The target was the UPF0235 protein G4V39_08120 from Thermodesulfobacteriaceae, or possibly one domain of it. Its site comprised a loop near the N-terminus and the neighbouring β-strands, and the binder was a nanobody (VHH). All structures and binding outcomes described here were computed predictions, not measurements.

Target sequence: MDPIVSHPQGVILKIHVQPRAKKTEIVGRHGQAVKIRLAAPPVDGRANEALVAYLAKILSRPRTDFSIISGAKGREKKILIRGATIEEVTKAFGV

Starting nanobody: QVQLVETGGGLVQAGGSLRLSCATSGFSSDYLSMGWYRQAPGKERELVASIFETGPKFYADSVKGRFTISRDNAKNTISLEMNSLKPDDTAVYYCNIVLSKGGGKENWGQGTQVTVSS

The predicted pose of the binder on its target:
């Protein structure tokens, strides 16, 4: 399964999050997901906010384009990126 | 094979209401999303409302507050309740399902006409 999936609203990105890192960084592919180390605590919504902020910065898109559609409370997440193309997301995340 | 059948379209006066239904069959329980899209003459197909299998819903700005998408998993149907209809809502409305297996394969119904007269 590909971590980057086409959707009529844009692209769905599958992410495996490792919280409490020293810095936020893309680690590479982890099975069917892109692994991201996240410099945020694993509690409440802070990890999710940090993840969205990071992705928005990488893609140069407003945070309002990003929605967590699965895994809000878990490490395995699916994120809808509205209006994005497979090409731009693949280029950004390299997997 | 996936089958999607839309019903509930028709002619309605501006300010009126309609409820669209989509009967879904022929797929496993593994889907990403279901939704309603519409296409007016000379325009591209656009999102109206979608619902993801995990619960999140999305609406086009032009229909927020007026339309409501809902899903009944027991009956394998999705519905679109449309209130305060405007002539600009006139379009063919399509039901859509995106499956999680098969690389995100999209499946579309044949559409139902909604016409809003002024």
């Amino acid at each position: 399964m590909d971590p980057i999936v086409s959707h009529p609203q844009g692209v769905i990105l599958k992410i495996h999050v490792q919280p409490r890192a020293k810095k936020t960084e893309i680690v590479g592919r982890h099975g069917q997901a892109v692994k991201i180390r996240l410099a945020a605590p694993p509690v409440d919504g802070r990890a999710n906010e940090a993840l969205v902020a990071y992705l928005a910065k990488i893609l140069s898109r407003p945070r309002t384009d990003f929605s967590i559609i699965s895994g809000a409370k878990g490490r395995e997440k699916k994120i809808l990126i509205r209006g994005a193309t497979i090409e731009e997301v693949t280029k950004a995340f390299g997997v | 094979q996936v089958q999607l059948v839309e019903t509930g379209g028709g002619l309605v006066q501006a300010g009126g209401s309609l409820r669209l239904s989509c009967a879904t069959s022929g797929f496993s329980s593994d889907y990403l999303s279901m939704g309603w899209y519409r296409q007016a003459p000379g325009k591209e197909r656009e999102l109206v409302a979608s619902i993801f299998e995990t619960g999140p819903k999305f609406y086009a700005d032009s229909v927020k507050g007026r339309f409501t998408i809902s899903r009944d998993n027991a009956k394998n149907t999705i519905s679109l309740e449309m209130n305060s209809l405007k002539p600009d809502d006139t379009a063919v409305y399509y039901c859509n399902i995106v499956l999680s297996k098969g690389g995100g394969k999209e499946n579309w119904g044949q559409g139902t006409q909604v016409t809003v007269s002024s």

Residues are numbered sequentially along each chain, not by an antibody scheme. In the starting model, the nanobody surrounded target loop residues H7, P8 and Q9, while CDR2 lay across the strands around target I69. Each mutant was made from, and compared with, the best design so far, termed the baseline. All mutations were in the binder.

T54P replaced a CDR2 threonine that hydrogen-bonded to the backbone of target I69 and rested against S70. The mutant ranked lower than the starting design. Proline only grazed those residues, and binder F58 lost contact with target L80. Proline cannot donate a hydrogen bond, which probably accounted for the decline.

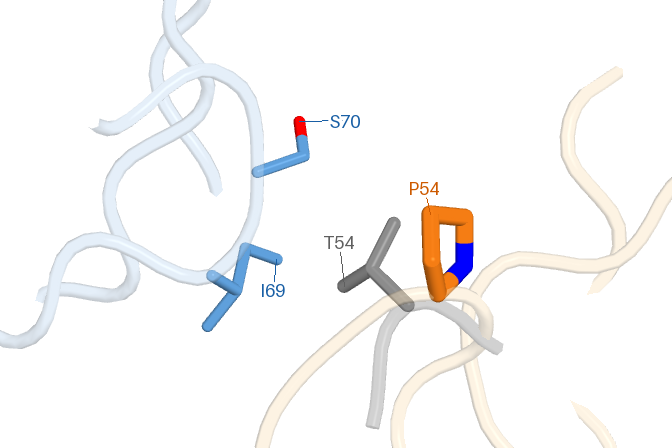
T54P near target I69 and S70, with the old side chain in gray, the new one in orange and target residues in blue. These views use one predicted model apiece and draw its polar contacts as dashes; the text counts only contacts that most of the models share.

E106H changed a CDR3 glutamate that lay against target P8. The mutant was predicted to bind far worse and could not be placed reliably on the target. A rigid ring may have fitted poorly beside P8, or the negative charge may have mattered.

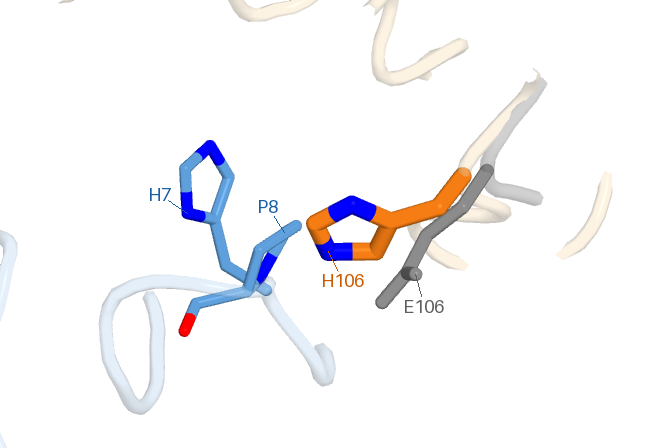
E106H overlaid on the baseline pose, with target H7 and P8.

Y59L+G103P altered a CDR2 tyrosine with no consistent target contact and a CDR3 glycine that brushed target V5. The mutant ranked higher and became the baseline. Neither new residue made a steady contact, so the contacts did not explain the gain. Proline may have stiffened CDR3, but neither mutation was tested alone.

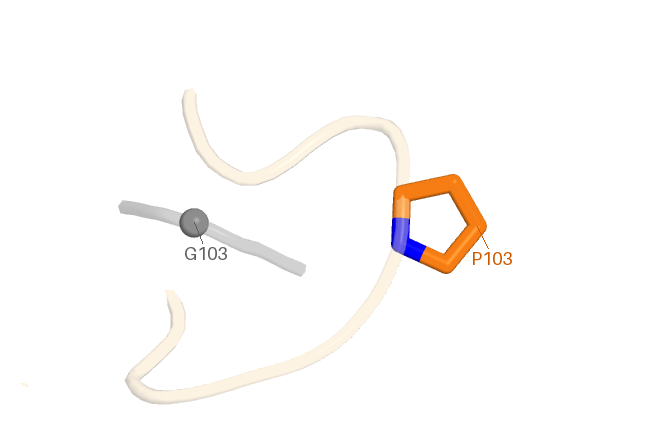
G103P, with the previous binder overlaid on the new pose and no target residue near enough to draw.

F52H+P56L changed two CDR2 residues that met target I69, with the phenylalanine also covering H7 and L80. The modelled interface deteriorated sharply, leaving no dependable binding mode. Histidine was probably too polar for this largely hydrophobic patch, although losing proline could also have loosened the loop.

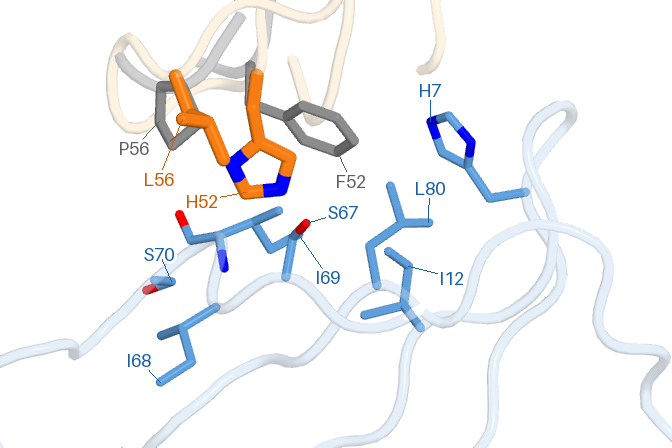
F52H+P56L overlaid on the baseline pose, near target H7, I69 and L80.

L32I+F58M replaced a CDR1 leucine in marginal contact with target H7, I12 and I69, and a CDR2 phenylalanine spanning target S67, I69, L80 and R82. The mutant was expected to be a weaker binder. Isoleucine remained peripheral and methionine retained only S67, suggesting that reduced coverage of the strands contributed.

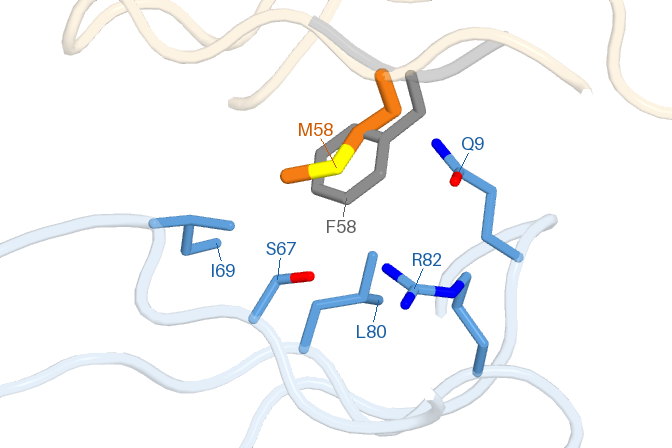
F58M with target Q9, S67, I69, L80 and R82.

K105R exchanged a CDR3 lysine that scarcely reached target M1. The modelled interface improved, and the mutation was carried forward. Arginine lay against target V5 and hydrogen-bonded to the backbone of S6. Because the charge was unchanged, the gain likely came from the longer reach and additional hydrogen-bond donors of the guanidinium group.

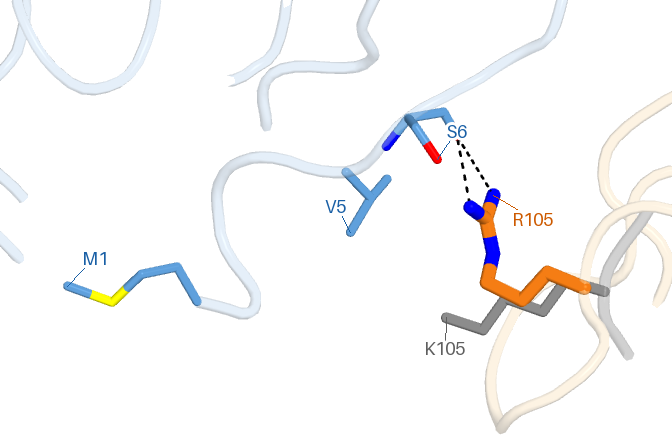
K105R with target M1, V5 and S6.

L32E+M34R+F58I changed the CDR1 leucine, by then resting on target I12, a CDR1 methionine without steady contacts, and the phenylalanine over target S67, I69, L80 and R82. This mutant was predicted to bind better, and all three mutations entered the baseline. E32 kept the I12 contact and formed a salt bridge with target K78. R34 made no consistent contact, I58 leaned only on target R82, and binder Y37 gained packing and a hydrogen bond with target Q9. The new polar interactions plausibly outweighed the smaller footprint at position 58, though no mutation could be credited individually.

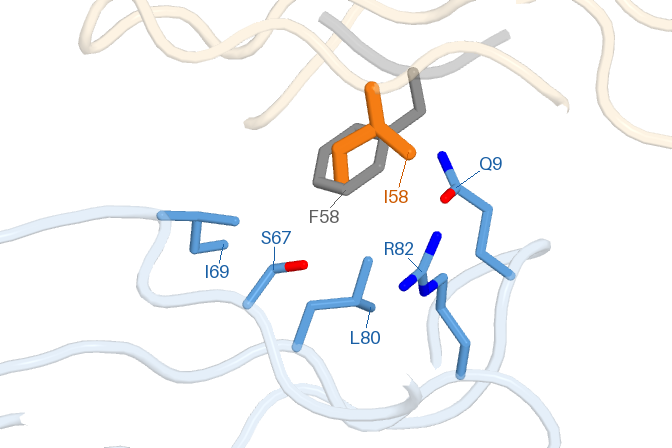
F58I with target Q9, S67, I69, L80 and R82.

S50R replaced a CDR2 serine that hydrogen-bonded to target Q9. The mutant ranked far lower, and its position on the target was uncertain. Arginine was probably too large for a space where binder Y37 and L47 also converged on Q9.

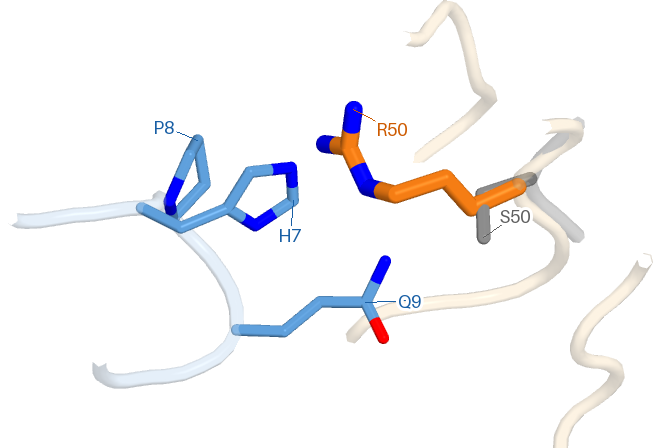
S50R overlaid on the baseline pose, with target H7, P8 and Q9.

E32D+T54N+S100R altered the glutamate contacting target I12 and K78, the threonine bonded to the target I69 backbone, and a CDR3 serine that skimmed target M1. A much weaker binder was expected, and no reliable complex emerged. The shorter aspartate or the differently shaped asparagine may have misaligned polar contacts, but an effect of the arginine could not be excluded.

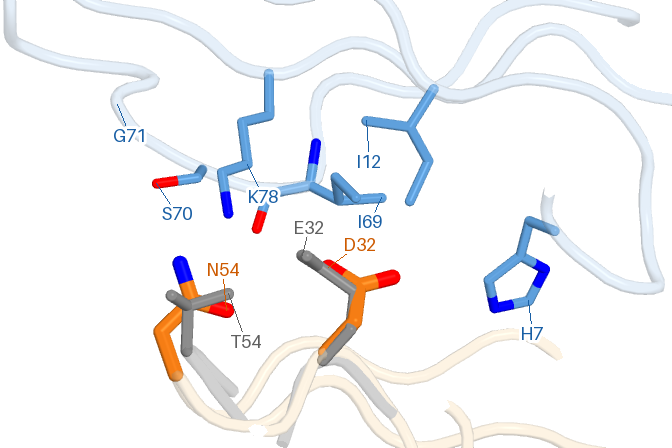
E32D+T54N overlaid on the baseline pose, near target I12, I69 and K78.

S33P+P56Y changed a CDR1 serine hydrogen-bonded to target H7 and the proline lying on target I69. The mutant was predicted to bind far worse, with no well-defined placement. Loss of the serine hydroxyl was one plausible cause, and adding or removing proline could have reshaped either loop.

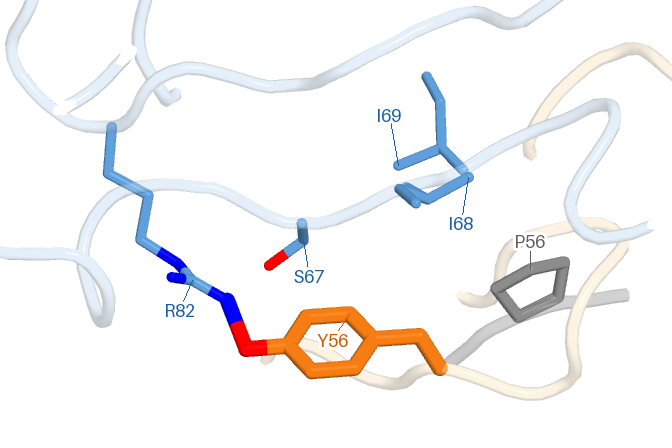
P56Y with target S67, I68, I69 and R82.

F52L replaced the phenylalanine, which in this baseline contacted target H7 and I69. The modelled interface deteriorated severely, and new contacts could not be assigned with confidence. Hydrophobicity alone appeared insufficient, perhaps because a broad, flat ring was needed to cover both target side chains.

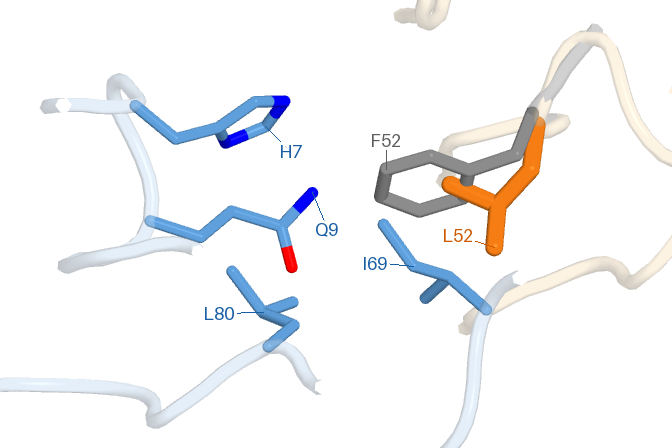
F52L overlaid on the baseline pose, with target H7, Q9, I69 and L80.

F52H+K101I altered the same ring over target H7 and I69, together with a CDR3 lysine resting on target M1. The mutant ranked far lower and lacked a trustworthy binding mode. The share due to K101I was unknown, but the result was consistent with position 52 needing a side chain both aromatic and nonpolar.

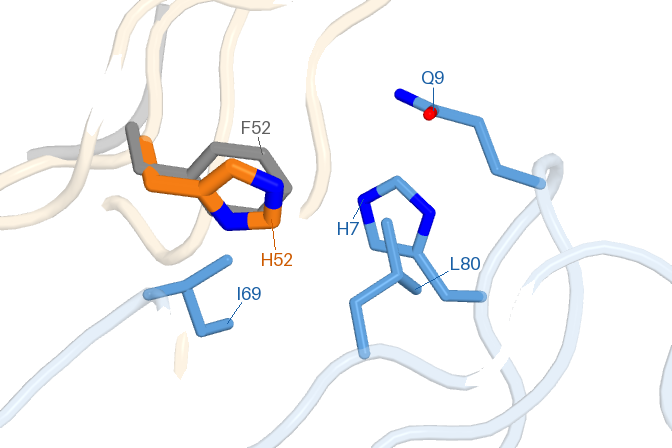
F52H overlaid on the baseline pose, with target H7, Q9, I69 and L80.

I58L exchanged the isoleucine that sat against target R82 for its isomer. The mutant was predicted to bind worse. Leucine contacted target S67 instead, as methionine had, suggesting that side-chain shape determined whether this position could pack against R82.

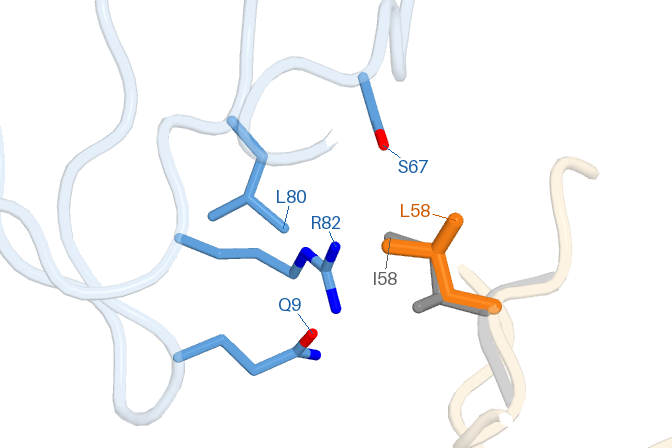
I58L with target Q9, S67, L80 and R82.

S50E+S100G changed the serine bonded to target Q9 and the serine at the edge of target M1. The modelled interface deteriorated greatly. The nanobody shifted, with E50 hydrogen-bonding to target H7 and G100 just reaching K78. Binder L47 gained contact with target P8, and T54 with I69 and the I68 backbone, but binder E32, S33 and Y37 lost their respective contacts with target I12, H7 and P8. As with S50R, a long, charged residue probably could not fit where serine had.

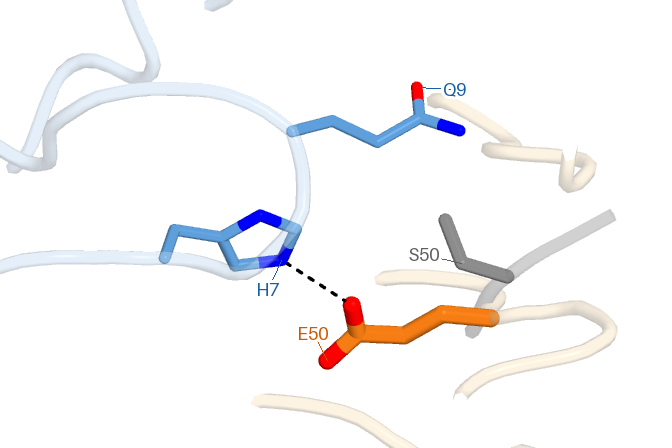
S50E with target H7 and Q9.

S33T added a methyl group to the serine that hydrogen-bonded to target H7. The mutant was expected to be a far weaker binder, and its orientation on the target was unresolved. Since the hydroxyl was retained, the likely cause was a lack of room for branching.

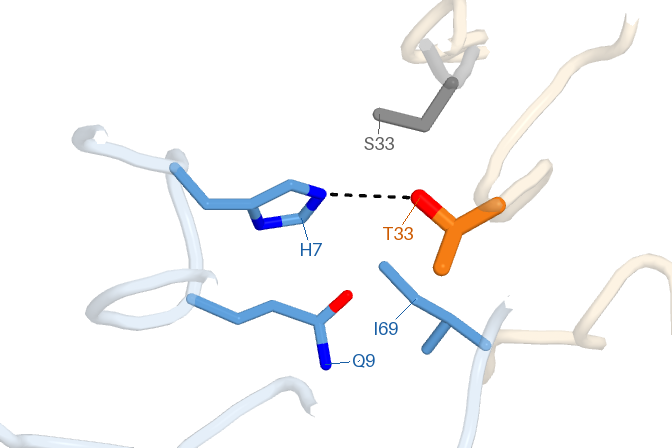
S33T overlaid on the baseline pose, with target H7, Q9 and I69.

I58Q put a polar amide in place of the isoleucine contacting target R82. The mutant ranked lower. Glutamine hydrogen-bonded to R82 and touched target L80, but these contacts apparently did not repay the cost of desolvating the amide and giving up nonpolar packing against R82.

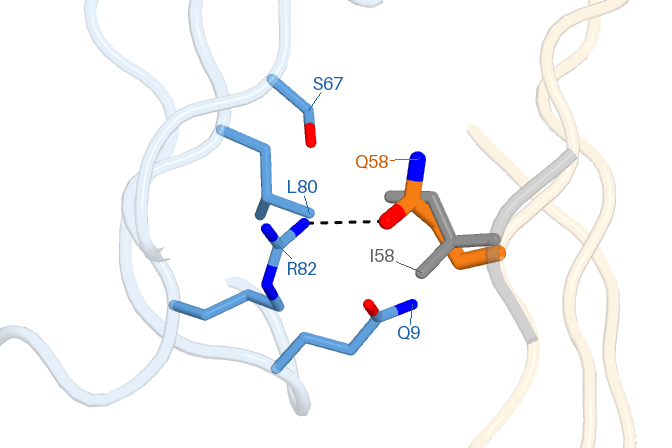
I58Q with target Q9, S67, L80 and R82.

F52S+P56E replaced the phenylalanine on target H7 and I69 and the proline on I69. The mutant was predicted to bind far worse, and no credible arrangement of the complex was obtained. A small polar residue and an acidic one were probably poor partners for the hydrophobic surface at I69.

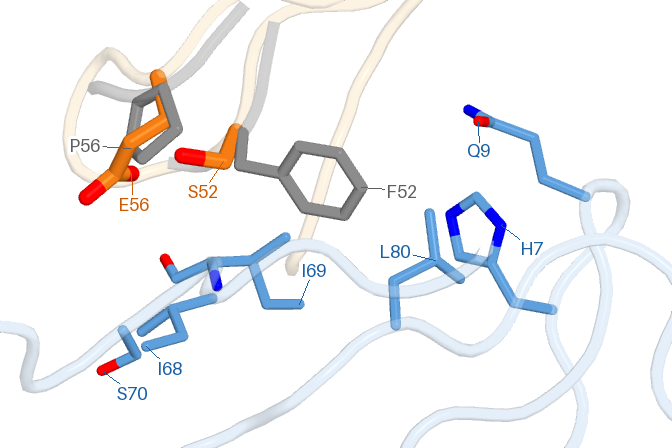
F52S+P56E overlaid on the baseline pose, near target H7, I69 and L80.

The best design overall carried L32E+M34R+F58I+Y59L+G103P+K105R. It ranked far higher than the starting nanobody, and its interface was predicted with confidence.

Final nanobody: QVQLVETGGGLVQAGGSLRLSCATSGFSSDYESRGWYRQAPGKERELVASIFETGPKILADSVKGRFTISRDNAKNTISLEMNSLKPDDTAVYYCNIVLSKGPGRENWGQGTQVTVSS

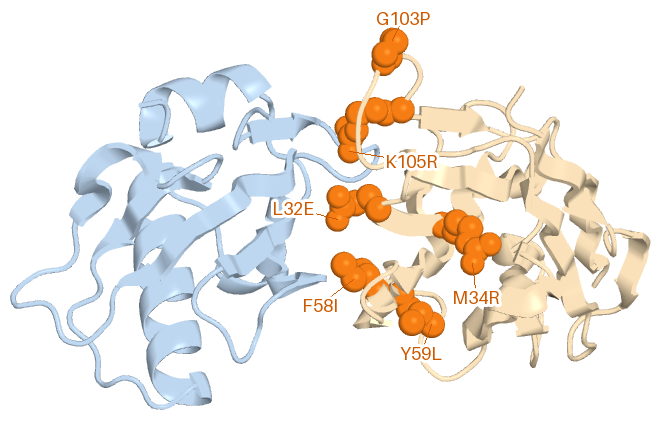
The final complex, with the target in pale blue, the binder in pale orange and side chains that differ from the start as orange spheres.

The predictions favored a binder that closely enclosed the target's H7, P8 and Q9 loop and covered I69. Small serines at binder positions 33 and 50 hydrogen-bonded to target H7 and Q9, respectively, and a nonpolar aromatic ring at position 52 bridged H7 and I69. Binder Y37, V98, E106 and W108 surrounded target P8, with Y37 and L47 also meeting Q9. Binder T54 supplied a hydrogen bond to the I69 backbone, and P56 added nonpolar contact with that residue.

Around this core, the predictions favored arginine at binder position 105 to reach the target S6 backbone, and isoleucine over leucine or glutamine at 58 to lie against target R82. Glutamate at 32, paired with target K78, was supported only as part of a combination, as were R34, L59 and P103, which made no steady contacts. Changes to avoid, on the same predicted evidence, were long charged residues at 50, even slight added bulk at 33, loss of the phenyl ring at 52, proline at 54 and histidine at 106.